Nanobody variants against a group I truncated hemoglobin

The target was the group I truncated hemoglobin from uncultured Roseobacter sp.

Target sequence: MSSTFQKYGGFGAVSRVVLSFYEKVLDSDIVGHHFDGVDMPPLMDHQTKFVSALMGGPHAMTDDRLAHVHHALEITVAEFEEIVGLLSEAMREHGMAEADIRQVARDFEARRGFILRPGVQ

Starting nanobody, numbered sequentially along the chain: QVQLVETGGGLVQPGGSLRLSCAASGFSFGFRAMGWARQVPGKGLEWVSYIDVFGNAEYQDSVKGRFTISRDNAKSTVYLQMNSLKPEDTAVYYCATGGARRFRNLTLLSWGQGTQVTVSS

Predicted structure:
Amino acid sequence: MSSTFQKYGGFGAVSRVVLSFYEKVLDSDIVGHHFDGVDMPPLMDHQTKFVSALMGGPHAMTDDRLAHVHHALEITVAEFEEIVGLLSEAMREHGMAEADIRQVARDFEARRGFILRPGVQ
Amino acid sequence: QVQLVETGGGLVQPGGSLRLSCAASGFSFGFRAMGWARQVPGKGLEWVSYIDVFGNAEYQDSVKGRFTISRDNAKSTVYLQMNSLKPEDTAVYYCATGGARRFRNLTLLSWGQGTQVTVSS
């Protein structure tokens, strides 16, 4: 079965979606403040690999020393829902079919405990 | 924090050209849309042009074909090349940054101080 990752053009396509996603995140009144002062290029690279894996692409995020565990999630349910919505919106703007968007969003939600904390050390 | 400094305004005769520059600091430039709005004497503030994080430009109809927006992410600078200037283009021009979707209604943007462009015989 062809993965969603391959269907939509691999890492190049995913990186464009992620860039669009983070532009929306930085613009959000709800979650944008979590990214103040964050070094965006490394975060962008990390998130491109993460979303690629959610879409059935190469397994690039397996080695986490559980950095997410060391940075307990400091976002509310409402903030997380905003993030999922913005990712879905970015995927839609880049031409992904609604069924594929819903599947990626569900996979993202299932991994909520592993969401990388912006810029926190 | 966010700082936008416009330069390049001045007095020019109809049919002339000007190039506006906007030097940006205090944010991740490559992750924000950039654009221009203008305050026309006796009228409200109106959007002129914006350029998204992918380099795709949009223009209001009255300037399309005469104005060109561009960005240089390495220099954190956005430009507006204004050709075939008309008296109607006389305004204070403001640089702005934020989400690309915000430029058509001019909401939730961060603004520069403005530079005067005067097109007169």

All structures and binding effects described here were predicted by computation, not measured.

The first variant put tryptophan in place of the nanobody's Ser28 (CDR1) and proline in place of Ala100 (CDR3). Predicted binding was improved, and it replaced the starting design as the baseline. Serine had touched only target Met40, whereas the broad indole lay against Asp39, Met40 and Pro41, and Trp28 hydrogen-bonded to the Val38 backbone. Position 100 lost its backbone hydrogen bond to target Glu23, while binder Val53 gained one. Binder Arg101 lost its salt bridge to target Asp27, but Arg102 added one to Asp29 and a hydrogen bond to the Asp27 backbone. Neither mutation could be credited alone.

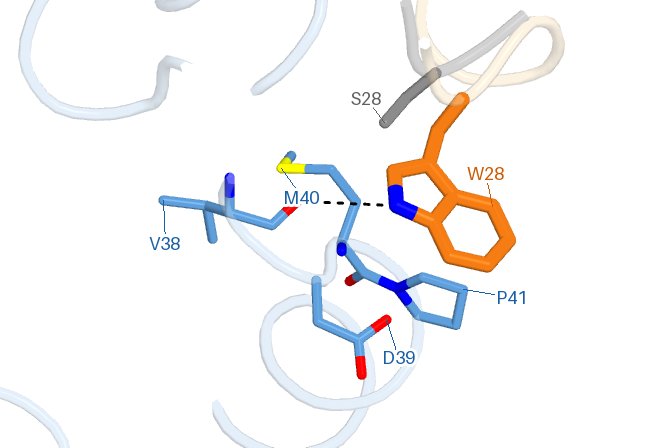
Tryptophan (orange) in place of Ser28 (gray), with target Val38, Asp39, Met40 and Pro41 (blue). The close-ups each come from a single predicted structure, whose polar contacts are dashed; the text goes by what most predictions agree on, which may be fewer bonds.

Valine in place of Gly30 and isoleucine in place of Arg32, both in CDR1, were predicted to weaken binding greatly. In the baseline, Gly30 had only grazed target Leu19, and Arg32 had rested against target Leu26. The variant could not be placed reliably on the target, so there were no new contacts to explain the loss.

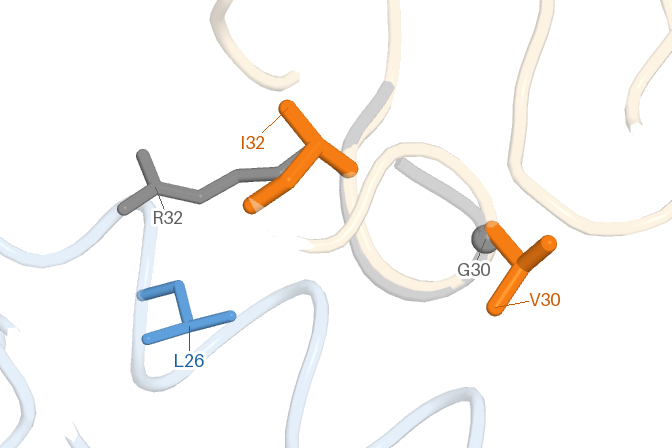
Isoleucine in place of Arg32 and valine in place of Gly30, with target Leu26.

With tyrosine in place of Gly30 and tryptophan in place of Phe54 (CDR2), predicted binding was sharply reduced. Phe54 had sat among target Arg16, Leu19, Ser20 and His94, and no dependable complex emerged with the larger rings. Crowding was plausible at either position, although both variants that had replaced Gly30 fared badly.

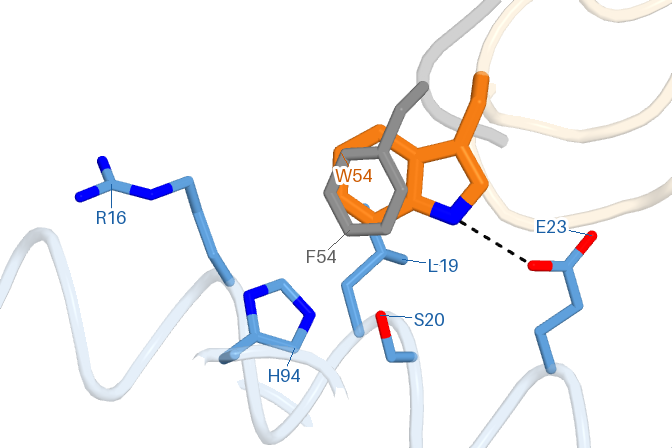
Tryptophan in place of Phe54, with target Arg16, Leu19, Ser20, Glu23 and His94.

The next variant carried threonine in place of Trp28 and serine in place of Val53 (CDR2). Predicted binding was greatly reduced, and the binding mode became uncertain. Trp28 had covered the target from Val38 to Pro41, while Val53 had leaned on target Leu19 and Glu23, so the pair removed nonpolar surface from two parts of the interface at once.

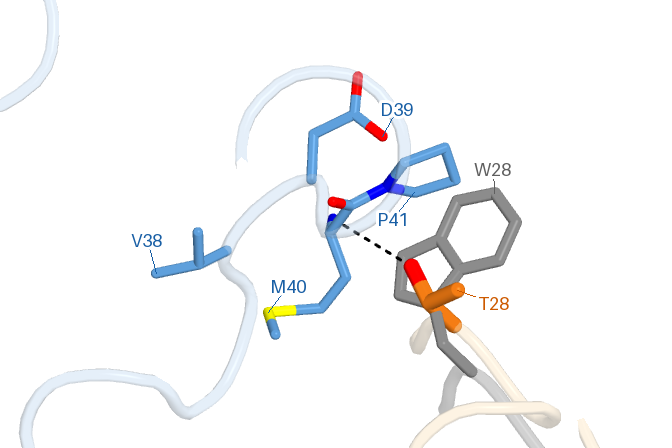
Threonine in place of Trp28, with target Val38, Asp39, Met40 and Pro41.

Serine in place of Val53 was then tried alone, and it was predicted to weaken binding severely, again leaving no reliable complex. Serine could in principle have kept the backbone hydrogen bond to target Glu23. The likelier loss was valine's branched, nonpolar side chain, which had fitted against Leu19 and Glu23 on the target helix.

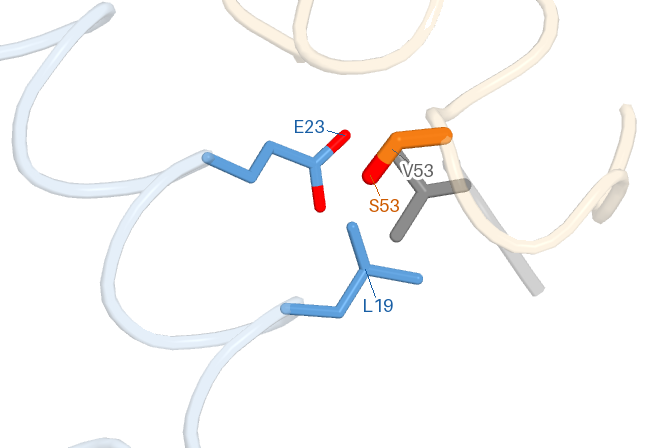
Serine in place of Val53, with target Leu19 and Glu23.

Serine in place of Pro100 and glycine in place of Leu108, both in CDR3, improved predicted binding, and both entered the baseline. Proline had made no lasting contact, but serine, with a free backbone NH and a hydroxyl, hydrogen-bonded to target Glu23 through both backbone and side chain. Binder Arg101 regained its salt bridge to target Asp27, and binder Phe31 reached target Tyr22 and Leu26, though Val53 gave up its hydrogen bond to Glu23. Position 108 had no stable contact before or after, and its share of the gain was unknown.

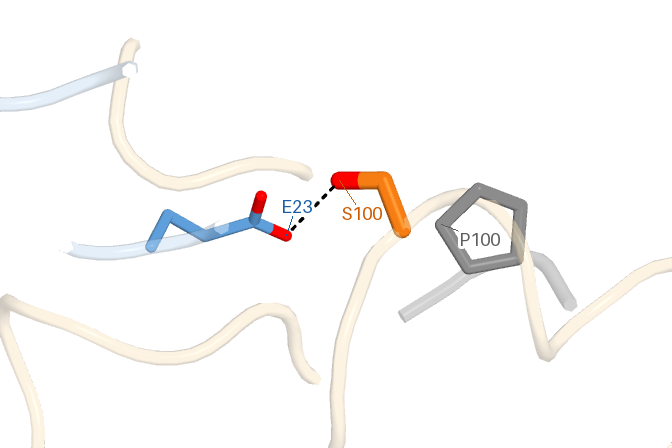
Serine in place of Pro100, with target Glu23.

Asparagine in place of Phe31 (CDR1) came with glutamine in place of Phe54. Predicted binding was much reduced, and no trustworthy complex was found. Phe31 had occupied a largely hydrophobic target patch formed by Leu19, Tyr22, Leu26, Met40, Pro41 and Met44. A polar amide probably suited that patch poorly, but its effect could not be separated from that of the glutamine.

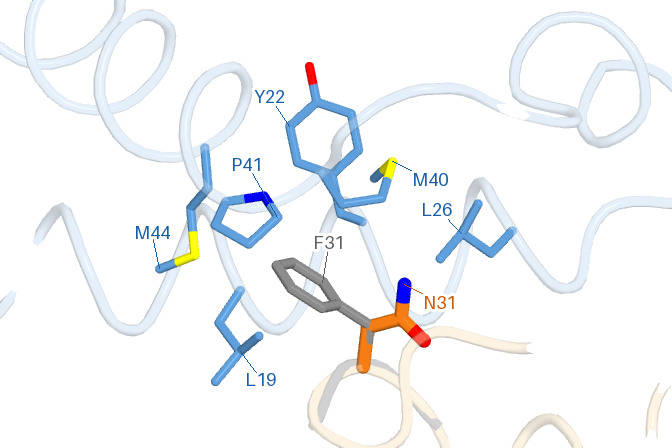
Asparagine in place of Phe31, laid onto the baseline pose, with target Leu19, Tyr22, Leu26, Met40, Pro41 and Met44.

A variant with leucine in place of Phe31 and threonine in place of Gly99 (CDR3) was predicted to weaken binding greatly. Its position on the target was unresolved. Leucine kept the hydrophobic character of Phe31 but changed its shape. Gly99 had made a backbone hydrogen bond to target Asp27, and a branched side chain might have hindered that close approach.

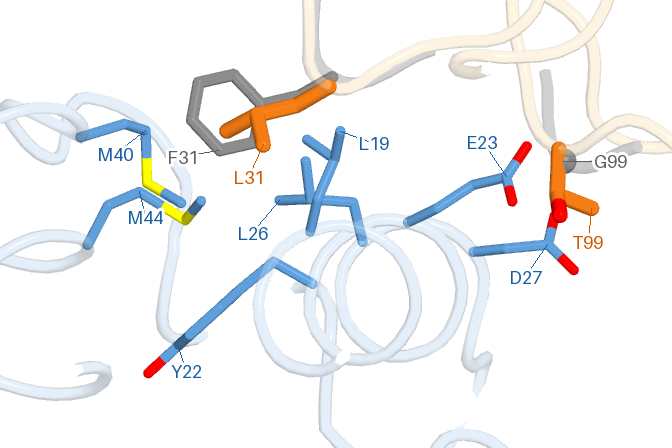
Leucine in place of Phe31 and threonine in place of Gly99, with target residues including Leu19, Glu23, Leu26 and Asp27.

Methionine in place of Phe54 and asparagine in place of Arg102 (CDR3) left predicted binding far below the baseline, with no credible binding mode. Arg102 had formed salt bridges with target Asp27 and Asp29, besides lying against Asp27 and hydrogen-bonding to its backbone. A short, neutral asparagine could not supply that charge pairing, though the methionine may also have contributed.

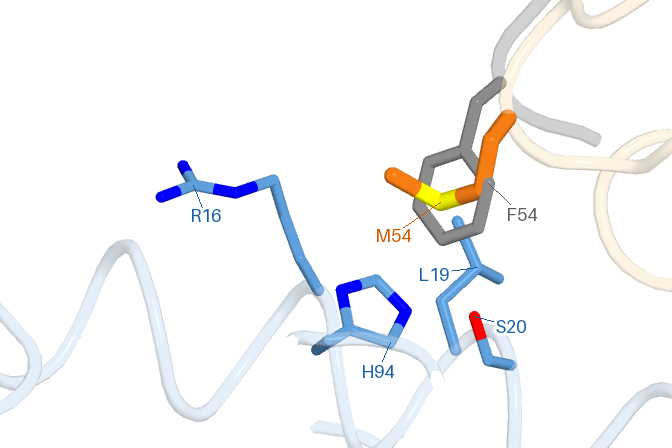
Methionine in place of Phe54, with target Arg16, Leu19, Ser20 and His94.

Leucine in place of Phe31 was next paired with tyrosine in place of Arg102. Predicted binding was severely reduced, and the complex was too uncertain to interpret. Tyrosine lacked the positive charge that had matched the target's two aspartates. Leucine, however, had now appeared in two large losses, so either mutation could have been responsible.

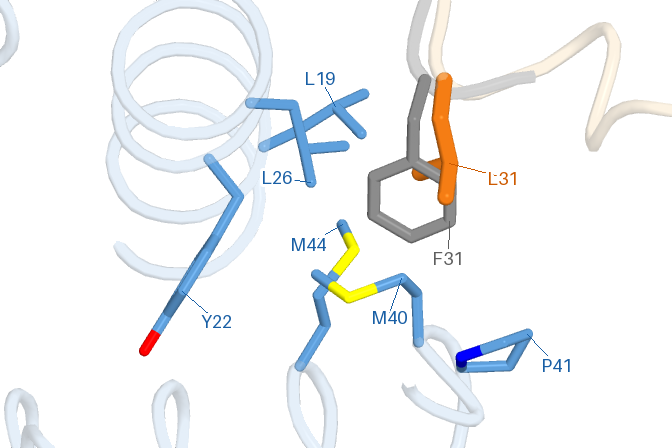
Leucine in place of Phe31, with target Leu19, Tyr22, Leu26, Met40, Pro41 and Met44.

Aspartate in place of Phe54, together with arginine in place of Gly99, was predicted to weaken binding sharply. No convincing complex formed, even though the new charges looked complementary to target Arg16 and Asp27. Arginine may have been too bulky for the glycine's position, or burying a carboxylate beside target Leu19 may have been costly.

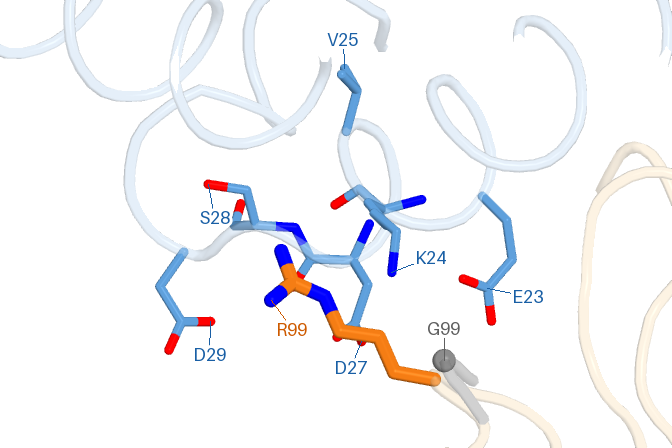
Arginine in place of Gly99, laid onto the baseline pose, with target residues including Glu23, Lys24, Asp27 and Asp29.

With asparagine in place of Gly99 and threonine in place of Ser100, predicted binding was greatly reduced, and the nanobody had no well-defined placement. The original pair had held CDR3 against target Asp27 and Glu23 through hydrogen bonds. Threonine retained a hydroxyl, and every variant replacing Gly99 had done badly, so suspicion fell mainly on the loss of glycine.

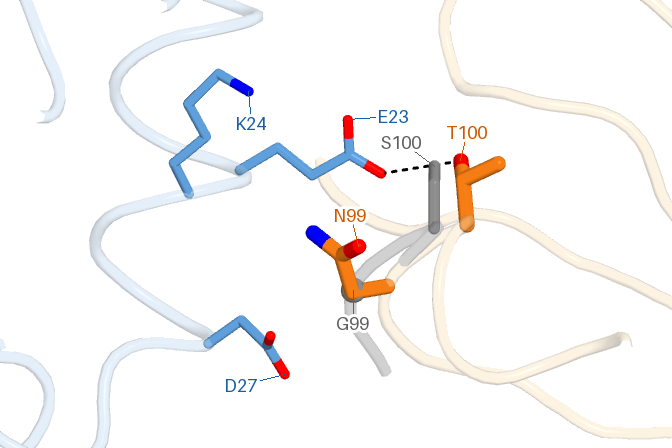
Asparagine in place of Gly99 and threonine in place of Ser100, with target Glu23, Lys24 and Asp27.

Valine in place of Phe31 was combined with threonine in place of Ser100. Predicted binding was essentially unchanged, and the baseline was kept. Valine still touched target Leu19, Leu26 and Met44, but not Tyr22, Met40 or Pro41. Threonine preserved serine's hydrogen bonds to target Glu23, while binder Val53 no longer rested on that residue. An aromatic ring at 31 thus appeared dispensable, and the tolerance of threonine here pointed further toward Gly99 in the preceding variant.

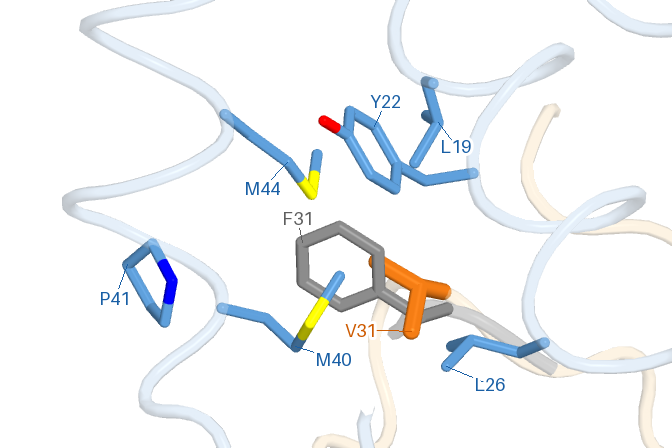
Valine in place of Phe31, with target Leu19, Tyr22, Leu26, Met40, Pro41 and Met44.

Serine in place of Trp28, a lone return to the starting residue, was predicted to weaken binding. Serine kept the contact with target Met40 but lost those with Asp39 and Pro41, along with the hydrogen bond to the Val38 backbone. Binder Phe31 also lost touch with target Tyr22 and Leu26. This isolated a benefit of tryptophan, probably from combining a broad surface with a hydrogen-bond donor.

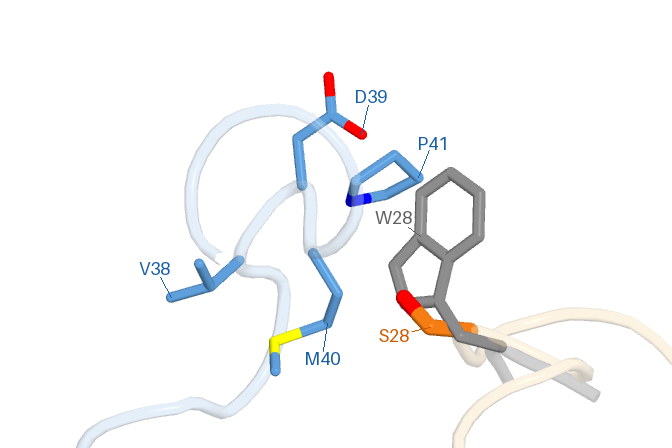
Serine in place of Trp28, with target Val38, Asp39, Met40 and Pro41.

Valine in place of Phe31 and arginine in place of Ser100 left predicted binding about the same, and neither was carried forward. Valine again met target Leu19, Leu26 and Met44. Arginine kept only the backbone hydrogen bond to target Glu23 and formed no salt bridge, which suggested that the side-chain hydrogen bond at 100 was not essential.

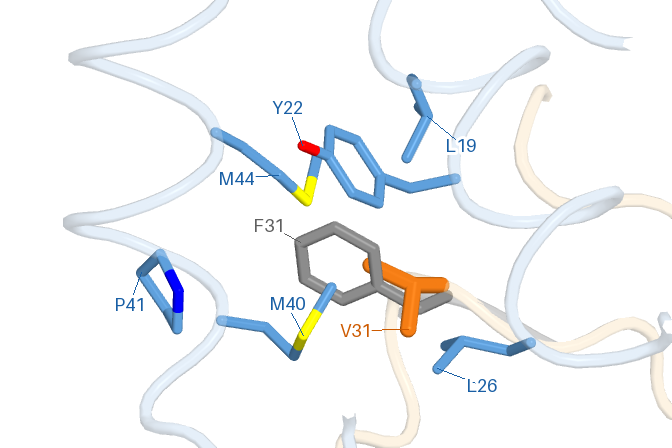
Valine in place of Phe31, shown with target Leu19, Tyr22, Leu26, Met40, Pro41 and Met44.

Leucine in place of Trp28 and histidine in place of Ala33, both in CDR1, reduced predicted binding by a wide margin and gave no dependable structure of the complex. Leucine's side chain could not hydrogen-bond to target Val38. Ala33 had only brushed target Glu23, and a histidine ring there might have crowded the interface or the nanobody's own loops.

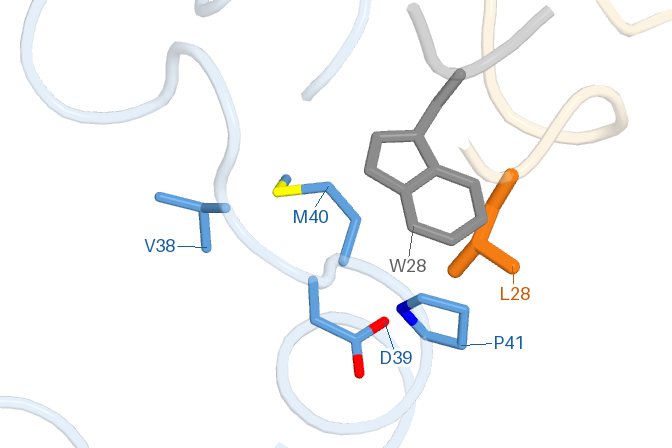
Leucine in place of Trp28, with target Val38, Asp39, Met40 and Pro41.

Asparagine in place of Phe54, made alone, was predicted to strengthen binding and joined the baseline. The ring had lain against target Arg16, Leu19, Ser20 and His94. Asparagine gave up Leu19 and His94, stayed against Arg16, and hydrogen-bonded to the Arg16 backbone and to Ser20. Binder Val53 recovered its backbone hydrogen bond to target Glu23, while Phe31 lost contact with target Tyr22 and Leu26. A short, neutral amide apparently matched this polar part of the helix. Glutamine, aspartate, methionine and tryptophan had each come with a second mutation, so their own effects remained unknown.

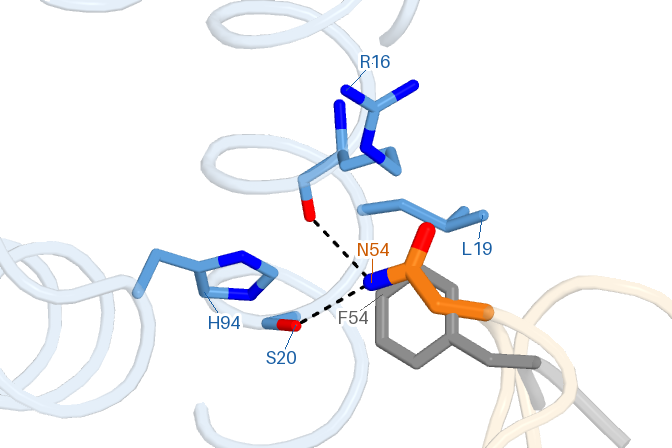
Asparagine in place of Phe54, with target Arg16, Leu19, Ser20 and His94.

That variant was the best overall, with predicted binding greatly improved over the start and a confidently modelled interface. It carried tryptophan in place of Ser28, asparagine in place of Phe54, serine in place of Ala100 and glycine in place of Leu108.

Final sequence: QVQLVETGGGLVQPGGSLRLSCAASGFWFGFRAMGWARQVPGKGLEWVSYIDVNGNAEYQDSVKGRFTISRDNAKSTVYLQMNSLKPEDTAVYYCATGGSRRFRNLTGLSWGQGTQVTVSS

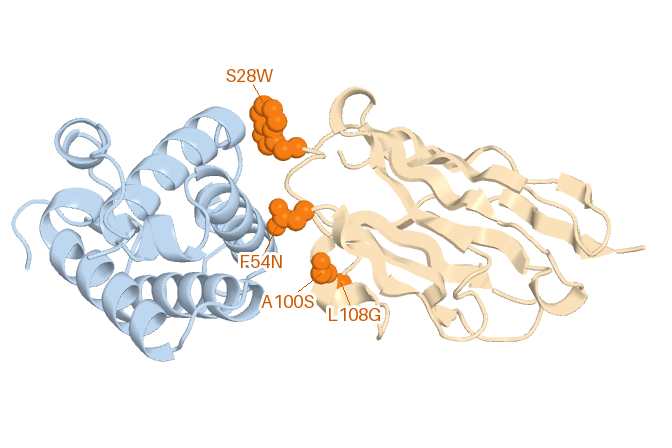
The whole final complex, with the target pale blue, the nanobody pale orange and the side chains that differ from the start as orange spheres.

For this target, the predictions favored a binder with a hydrophobic center flanked by hydrogen bonds and positive charge. In CDR1, that meant tryptophan at 28 against target Val38 to Pro41, and phenylalanine at 31 on the patch around Leu19 and Met44, with valine tolerated. In CDR2, it meant valine at 53 against target Leu19 and Glu23, and asparagine at 54 bonding to Arg16 and Ser20. In CDR3, it meant a residue at 100 whose backbone could bond to target Glu23, as serine, threonine and arginine did, and arginines at 101 and 102 facing the acidic patch of Asp27 and Asp29.

The clearest mutations to avoid were serine at binder position 53 and, less severely, serine at 28, each predicted to weaken binding alone. The predictions also disfavored variants that replaced the binder's Gly30, Arg32, Ala33, Gly99 or Arg102, or put leucine or asparagine at 31, although that evidence came entirely from paired mutations.